Design review of a minibinder against PhoP

The target is the alkaline phosphatase synthesis transcriptional regulatory protein PhoP from Pirellulaceae: MPSSRRILIVEDDEAIRFATVLRLRQQGYQTFTASDGEAGLKAALTLRPDMILMDIRMPKLDGLAALRELKGNPETLHIPVVIVSASPGDQSNALDSGAEYFVRKPYSHELLTQVLASAFAAPTLGR

The starting design is a minibinder of 93 residues: MEIEELIDELIEILKFLINSDKFNEEQKKAFRKVKKAFEEFKKNPGNPESARKVFELLEDGDIDLSGAPDAADKFFDAIIKLFREYREEKKRR

A model of the two together, with the target as the first chain:
């Protein structure tokens, strides 16, 4: 049985956060949550998750700003980040800022499953 | 009002899953358990224990919808809406 991969979900909407936890737990992932970008940064350092699924539009520190901080910190740089946004206009900024994938809301269960599997399967030459 | 419509939608999705050939009896047992909890919630919408039971069963993670991706999409969309409506009603009370 494969070991559980640990995913940090950074999402300010509690209903979406709840449903996302359900989606990922039924697939066998271990999940952790943060309700804003600042909490997400702290959780990434503390938990050292295998992946971060992060919404862009959040109060206080938005997801693009949080992404730049994650990719600028040697302790979190290696963690793949999947950015989620209702706005397709955010895609190039997310990818240019170092996101491994961009997913538009609303997303299908199948699309999210495929994106997460692809992100975990990608070879990393490690740092 | 809107909560009752969302519960009805979730019950109908669960009925579809229970009658599908794509799931084994263990999976269907989990669907029936959640469906029964939704039915009790519908009967007693003001009872916080009925709502709590539903959300606990969902969090238990026994439900596996991977065999029916279209139904999964409808299910999770309805769950998001139900959670929002329930939290809004709870705040006003």
């Amino acid at each position: 049985m494969p070991s559980s991969r640990r995913i940090l979900i950074v999402e300010d909407d509690e209903a979406i956060r709840f449903a996302t936890v359900l989606r990922l737990r039924q697939q066998g992932y271990q999940t952790f949550t943060a309700s804003d970008g600042e909490a997400g940064l702290k959780a990434a350092l503390t938990l050292r998750p295998d992946m971060i699924l992060m919404d862009i539009r959040m109060p206080k520190l938005d997801g693009l700003a949080a992404l730049r901080e994650l990719k600028g910190n040697p302790e979190t740089l290696h963690i793949p980040v999947v950015i989620v946004s209702a706005s397709p206009g955010d895609q190039s900024n997310a990818l240019d800022s170092g996101a491994e994938y961009f997913v538009r809301k609303p997303y299908s269960h199948e699309l999210l499953t495929q994106v997460l599997a692809s992100a975990f399967a990608a070879p990393t030459l490690g740092r | 009002m809107e909560i009752e419509e969302l519960i009805d939608e979730l019950i109908e999705i669960l009925k579809f899953l229970i009658n599908s050939d794509k799931f084994n009896e263990e999976q269907k047992k989990a669907f029936r358990k959640v469906k029964k909890a939704f039915e009790e919630f519908k009967k007693n919408p003001g009872n916080p224990e009925s709502a709590r039971k539903v959300f606990e069963l969902l969090e238990d993670g026994d439900i596996d919808l991977s065999g029916a991706p279209d139904a999964a999409d409808k299910f999770f969309d309805a769950i998001i809406k139900l959670f929002r409506e329930y939290r809004e009603e709870k705040k006003r009370r």

The site is mostly helical. On the target, Ala15, Phe18, Ala19 and Leu22 form a nonpolar strip, with acidic Asp13 and Glu14 at one end and Arg23, Arg25 and Gln26 at the other, and Ser108 and His109 lie alongside. The binder meets this surface with its third and fourth helices and the loop between them.

All structures here are computed, and every effect on binding is a prediction from the modelled interface, not a measurement. Each step makes substitutions in the best binder so far, called the reference, and is compared with it.

Step 1 combines p.Asp60Asn, p.Arg84Lys and p.Lys91Ala. Arg84, in the fourth helix, forms a salt bridge with target Asp13 and rests against Ala15, while the other two have no lasting target contact. Predicted affinity decreases. Lys84 retains both interactions, and Asn60 and Ala91 stay clear of the target, so the contacts do not explain the loss.

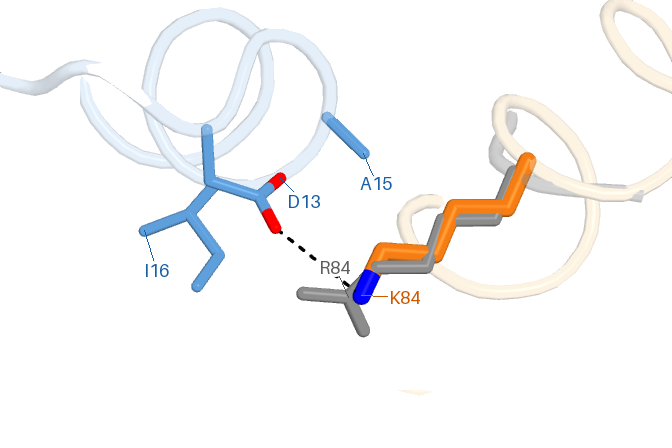
Close-up of p.Arg84Lys, with the old side chain in gray, the new one in orange, and target Asp13, Ala15 and Ile16 in blue. In every panel, a dashed line is a polar contact in that particular model; the text follows the consensus of the predictions, so the two can differ.

Step 2 makes p.Val34Ile in the second helix, where valine does not engage the target. Predicted affinity is essentially unchanged, and the starting design remains the reference. Isoleucine also sits outside the interface. A backbone hydrogen bond between binder Glu59 and target Arg25 disappears at no evident cost.

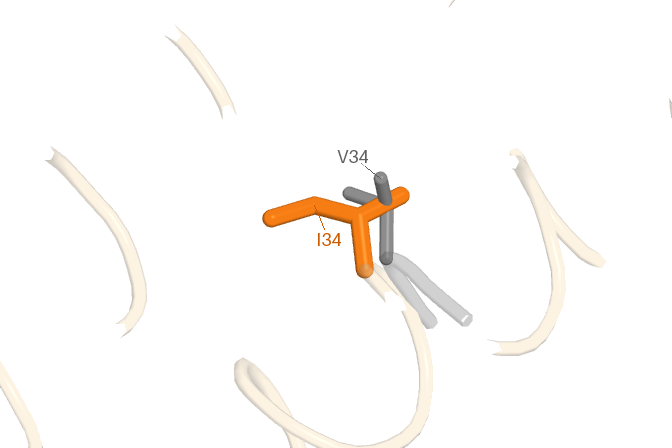
Close-up of p.Val34Ile, with no target residue near enough to draw.

Step 3 brings together p.Leu65Phe, p.Phe76His and p.Phe83Ala. Leu65, in the loop, has a backbone hydrogen bond with target Gln26. In the fourth helix, Phe76 lies against target Leu22 and Arg23, and Phe83 against target Glu14, Ala15 and Phe18. The variant scores far below the reference and cannot be placed reliably on the target. Losing both phenylalanines plausibly removes much of the nonpolar contact, but no one substitution can be blamed.

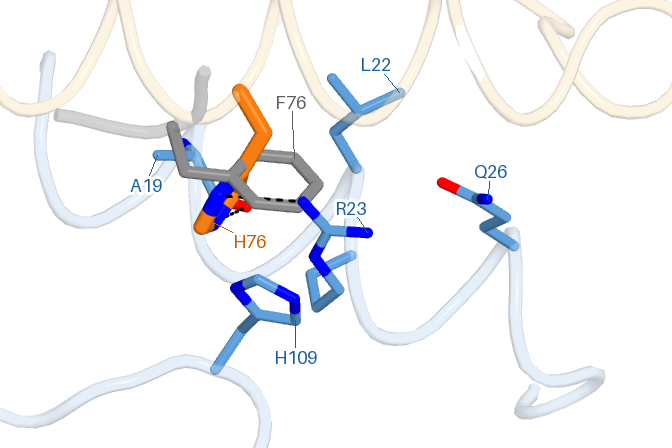
The p.Phe76His substitution beside target Ala19, Leu22, Arg23, Gln26 and His109.

Step 4 is p.Phe76Ser alone, replacing the ring that meets target Leu22 and Arg23. Predicted affinity decreases sharply, and the bound arrangement is uncertain. A small polar serine probably cannot cover the leucine and the aliphatic stem of the arginine as phenylalanine does.

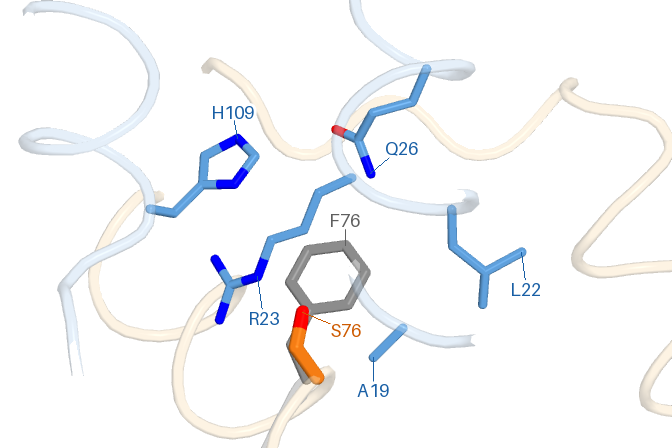
The p.Phe76Ser variant laid onto the reference pose, with target Ala19, Leu22, Arg23, Gln26 and His109.

Step 5 introduces p.Leu65Ile, p.Ala72Ser and p.Arg87Leu. Leu65 has its backbone bond with target Gln26, and toward opposite ends of the fourth helix, Ala72 touches target His109 and Arg87 pairs with target Glu14. Predicted affinity increases, and all three substitutions enter the reference. Ile65 keeps the backbone bond, Ser72 only grazes target Arg23, Gln26 and His109, and Leu87 leans on Glu14 in place of the salt bridge. Elsewhere, binder Pro69 gains contact with target Glu110, and binder Asp73 forms a salt bridge with target Arg23. The helix may be better seated, though it is unclear which substitution is responsible.

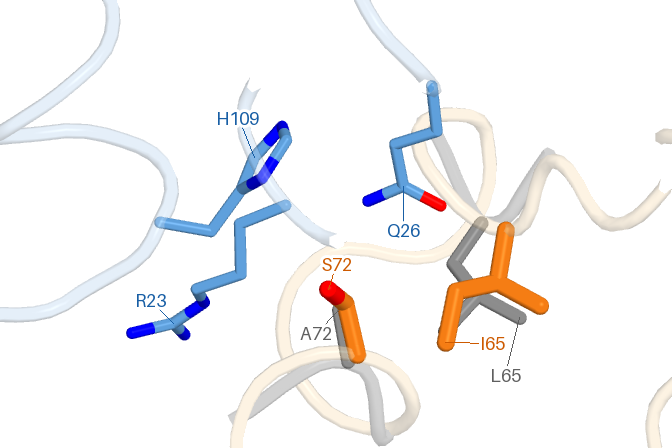
The p.Ala72Ser and p.Leu65Ile substitutions near target Arg23, Gln26 and His109.

Step 6 makes p.Ile63Trp in the loop, where isoleucine just brushes target Gln26. The predicted effect is positive, and this design becomes the reference. Trp63 lies against Gln26 and makes a backbone hydrogen bond with it. Binder Asp64 now reaches that glutamine too, while binder Phe76 loses touch with it. The broad indole likely helps the loop settle against this edge of the site.

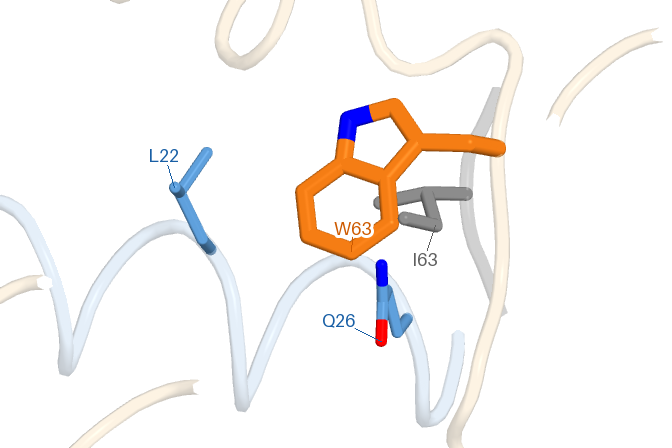
Close-up of p.Ile63Trp with target Leu22 and Gln26.

Step 7 combines p.Asp60Phe, p.Ser66Lys and p.Phe83Asn. Asp60 has no stable target partner, loop residue Ser66 skims target Gln26 and His109, and Phe83 covers target Glu14, Ala15 and Phe18. Predicted affinity is much lower, and no dependable complex emerges. A polar asparagine seems a poor match for the patch under Phe83, although the other substitutions may contribute.

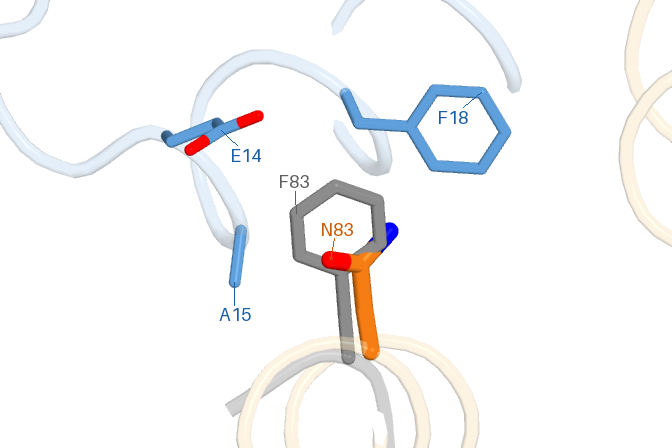
The p.Phe83Asn substitution with target Glu14, Ala15 and Phe18.

Step 8 applies p.Ile65Ser, p.Ser66Leu and p.Asp73Ser. Ile65 has the backbone bond with target Gln26, and Ser66 lightly touches Gln26 and His109. Asp73 pairs with target Arg23, contacts Ser108 and accepts a hydrogen bond from the His109 backbone. The predicted effect is strongly negative, leaving the binder's position unresolved. Serine lacks the charge and reach of aspartate, which could explain this, but so could a disturbed loop.

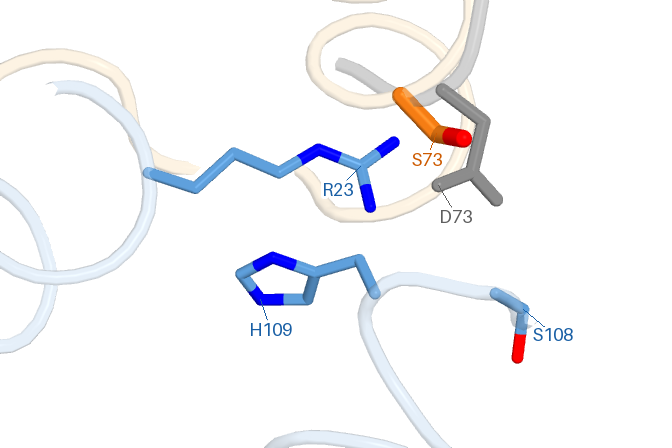
Close-up of p.Asp73Ser, laid onto the reference pose, with target Arg23, Ser108 and His109.

Step 9 consists of p.Glu59Phe, p.Phe76Gln and p.Leu87Lys. Glu59, in the third helix, rests on target Phe18, Phe76 now spans target Ala19, Leu22 and Arg23, and Leu87 touches target Glu14. This design scores far below the reference, with no trustworthy placement from which to read contacts. In light of step 4, another polar replacement for Phe76 is a likely cause, though it is not isolated here.

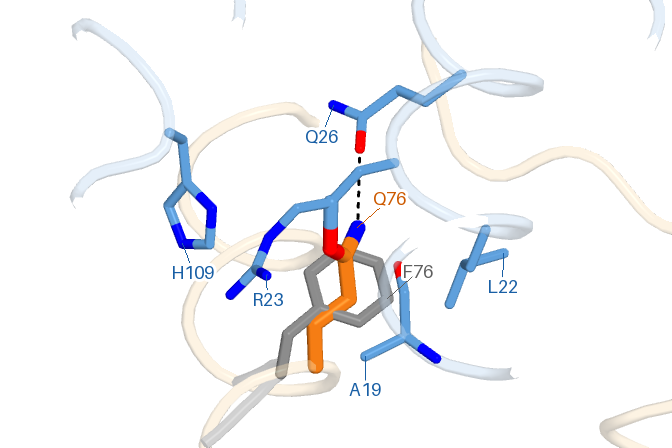
The p.Phe76Gln substitution among target Ala19, Leu22, Arg23, Gln26 and His109.

Step 10 makes p.Phe83Ile, exchanging the ring over target Glu14, Ala15 and Phe18 for a branched aliphatic side chain. Predicted affinity is lower. Ile83 still meets Ala15 and Phe18 but no longer reaches Glu14. Nonpolar character alone appears insufficient, and the length and flat face of phenylalanine probably matter.

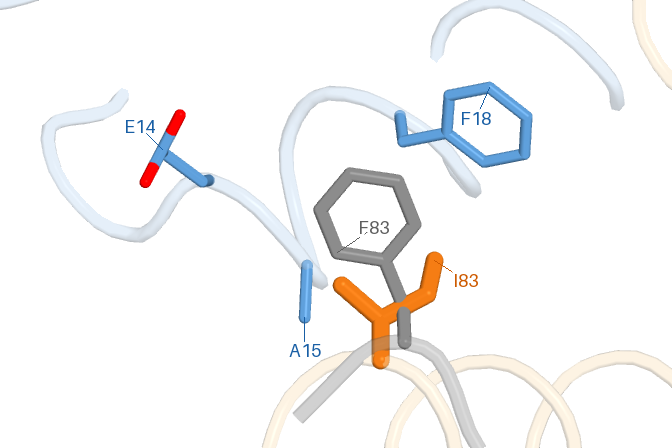
Close-up of p.Phe83Ile with target Glu14, Ala15 and Phe18.

Step 11 is p.Arg84Tyr, at the residue that forms the salt bridge with target Asp13. Predicted affinity decreases greatly, and the model settles on no clear binding mode. Tyrosine cannot supply the positive charge, and its rigid ring may fit poorly where a flexible side chain reaches for the aspartate.

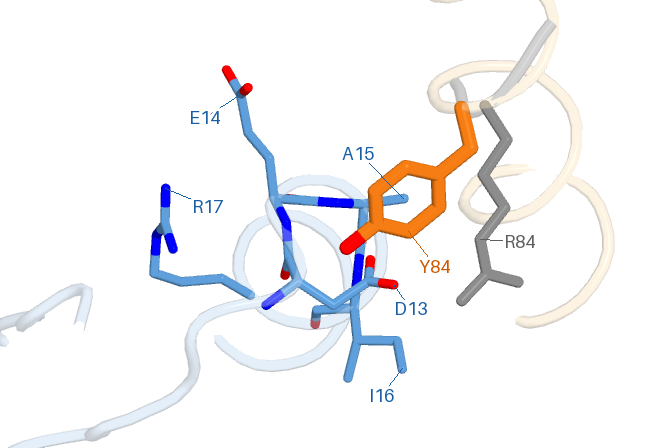
The p.Arg84Tyr variant laid onto the reference pose, with target Asp13 through Arg17.

Step 12 joins p.Glu59Lys, p.Ile65Val and p.Arg84Gln, at residues that contact target Phe18, Gln26 and Asp13, respectively. The predicted effect is large and negative. Lys59 makes a backbone hydrogen bond with target Arg25 instead of resting on Phe18, Val65 keeps the backbone bond with Gln26, and Gln84 holds Asp13 by a hydrogen bond only. Losing the charge pair and placing a positive charge near Arg25 are both plausible costs that this step cannot separate.

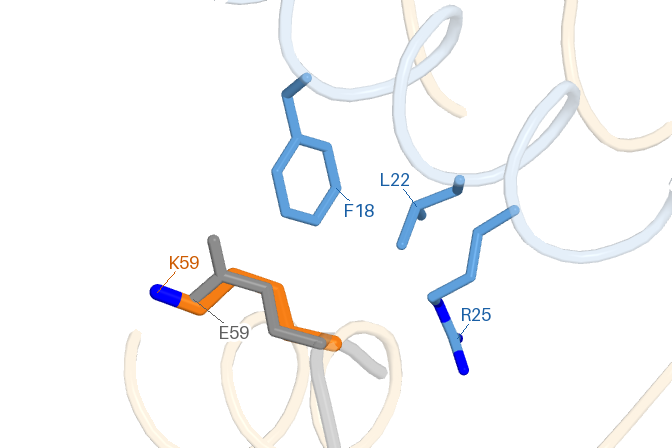
The p.Glu59Lys substitution near target Phe18, Leu22 and Arg25.

Step 13 introduces p.Asp64Ser, p.Asp73Tyr and p.Phe83Trp. Asp64 touches target Gln26, Asp73 engages target Arg23, Ser108 and His109, and Phe83 sits over target Glu14, Ala15 and Phe18. Predicted affinity is far lower, and the complex is too uncertain to assign contacts. Tyrosine would forfeit the salt bridge and tryptophan may be too bulky, but neither is tested alone.

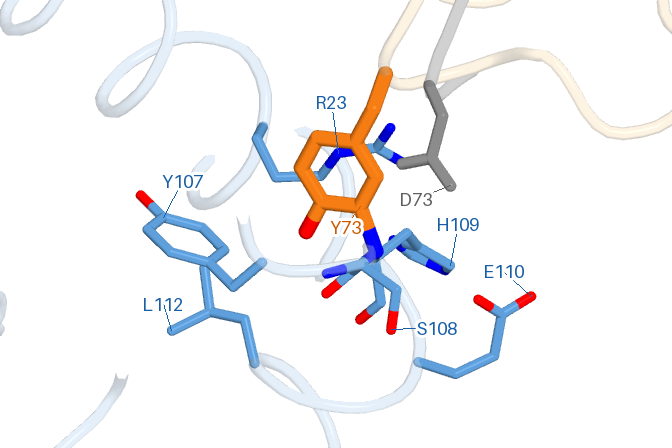
Close-up of p.Asp73Tyr with target Arg23, Tyr107, Ser108, His109, Glu110 and Leu112.

Step 14 combines p.Asp64Tyr, p.Ser66Tyr and p.Asp73Asn. Both loop residues border target Gln26, while Asp73 links target Arg23 with the His109 backbone. The variant scores far below the reference and has no convincing bound pose. Asparagine keeps the shape of aspartate without its charge, hinting that the charge matters, though the new tyrosines could equally crowd the loop.

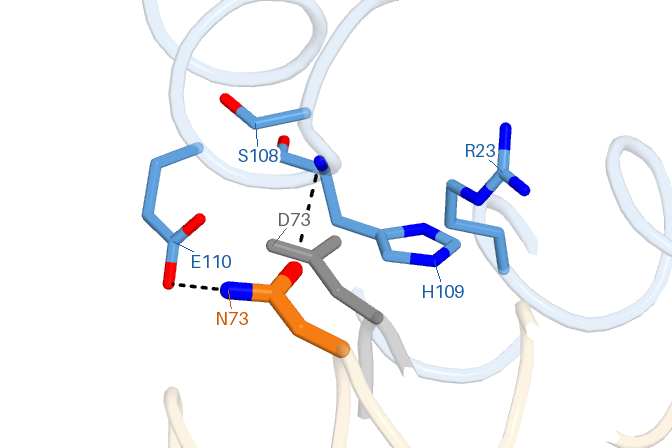
The p.Asp73Asn substitution with target Arg23, Ser108, His109 and Glu110.

Step 15 makes p.Leu58Phe in the third helix, where leucine now lies against target Phe18. Predicted affinity decreases steeply, and the binder's placement becomes unreliable. The space beside Phe18 probably accommodates leucine but not a larger, rigid ring, which might also disturb the binder's own helix packing.

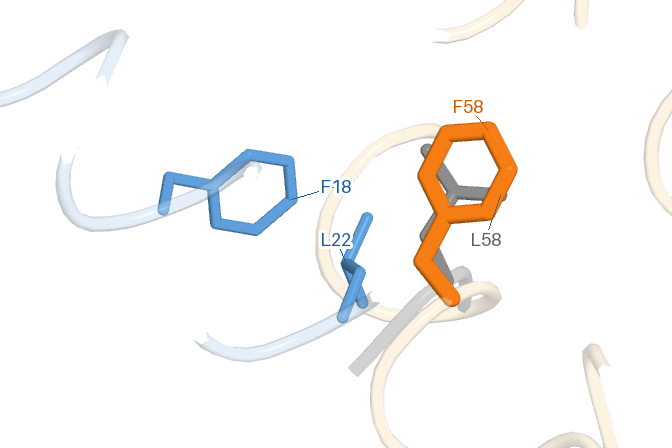
Close-up of p.Leu58Phe with target Phe18 and Leu22.

Step 16 applies p.Arg84Lys by itself, at the partner of target Asp13. Predicted affinity holds about level, and the reference keeps arginine. Lys84 preserves the salt bridge and adds contact with target Ala15, so either positive side chain seems to serve. This suggests that the loss in step 1 involves p.Asp60Asn or p.Lys91Ala, although the reference has changed since then.

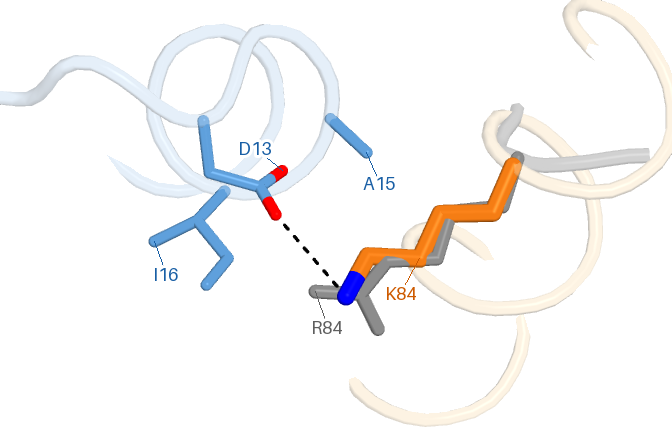
The p.Arg84Lys substitution beside target Asp13, Ala15 and Ile16.

Step 17 is p.Glu59Thr, replacing the glutamate that rests on target Phe18. Predicted affinity is much lower. Thr59 touches target Phe18 and Leu22 and has a backbone hydrogen bond with Arg25. Binder Leu58 gains target Leu22, and binder Ser72 and Phe76 gain target His109. However, the salt bridge from Asp73 to target Arg23 breaks, Pro69 leaves target His109, and Phe76 leaves target Ala19. Threonine, branched near the backbone and less suited to a helix, may shift the binder so that the added contacts cannot repay those lost.

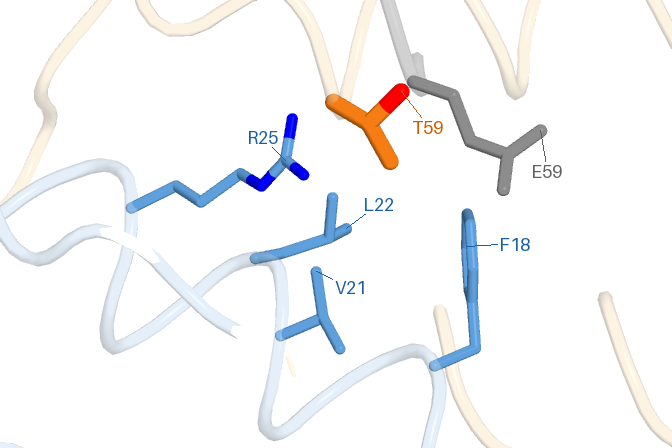
Close-up of p.Glu59Thr with target Phe18, Val21, Leu22 and Arg25.

The best design overall comes from step 6 and carries p.Ile63Trp, p.Leu65Ile, p.Ala72Ser and p.Arg87Leu. Its predicted affinity is far higher than that of the starting design, and its interface is modelled with confidence.

Its sequence is: MEIEELIDELIEILKFLINSDKFNEEQKKAFRKVKKAFEEFKKNPGNPESARKVFELLEDGDWDISGAPDASDKFFDAIIKLFREYLEEKKRR

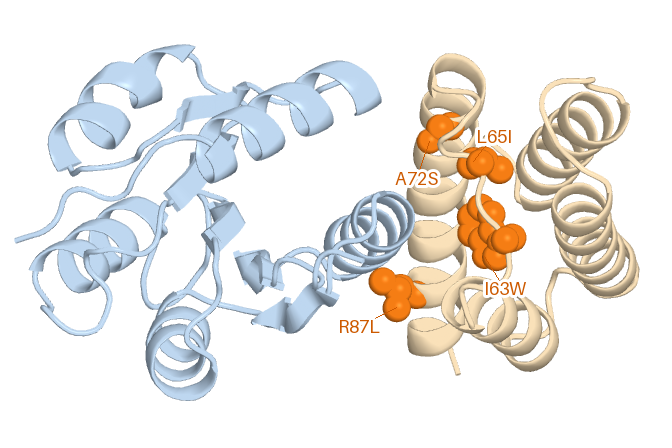
The whole final complex, with the target in pale blue, the binder in pale orange, and side chains that differ from the start as orange spheres.

Against this target, the predictions favor a closely fitted nonpolar center with a charge pair at each end. On the binder, that means phenylalanine at position 76 over target Ala19, Leu22 and Arg23, phenylalanine at 83 over target Glu14, Ala15 and Phe18, and leucine at 58 beside Phe18. Binder Phe55, Ile79 and Ile80 complete this surface but are untested. Position 84 does best with arginine or lysine facing target Asp13. Aspartate at 73 appears to suit target Arg23 and the His109 backbone, although it is only ever replaced alongside other residues.

At the rim, the predictions favor tryptophan at binder position 63 against target Gln26, glutamate retained at 59, and Ile65, Ser72 and Leu87 as a set. They argue against polar residues at 76, smaller ones at 83, phenylalanine at 58, threonine at 59, and uncharged replacements at 84 or, less certainly, at 73.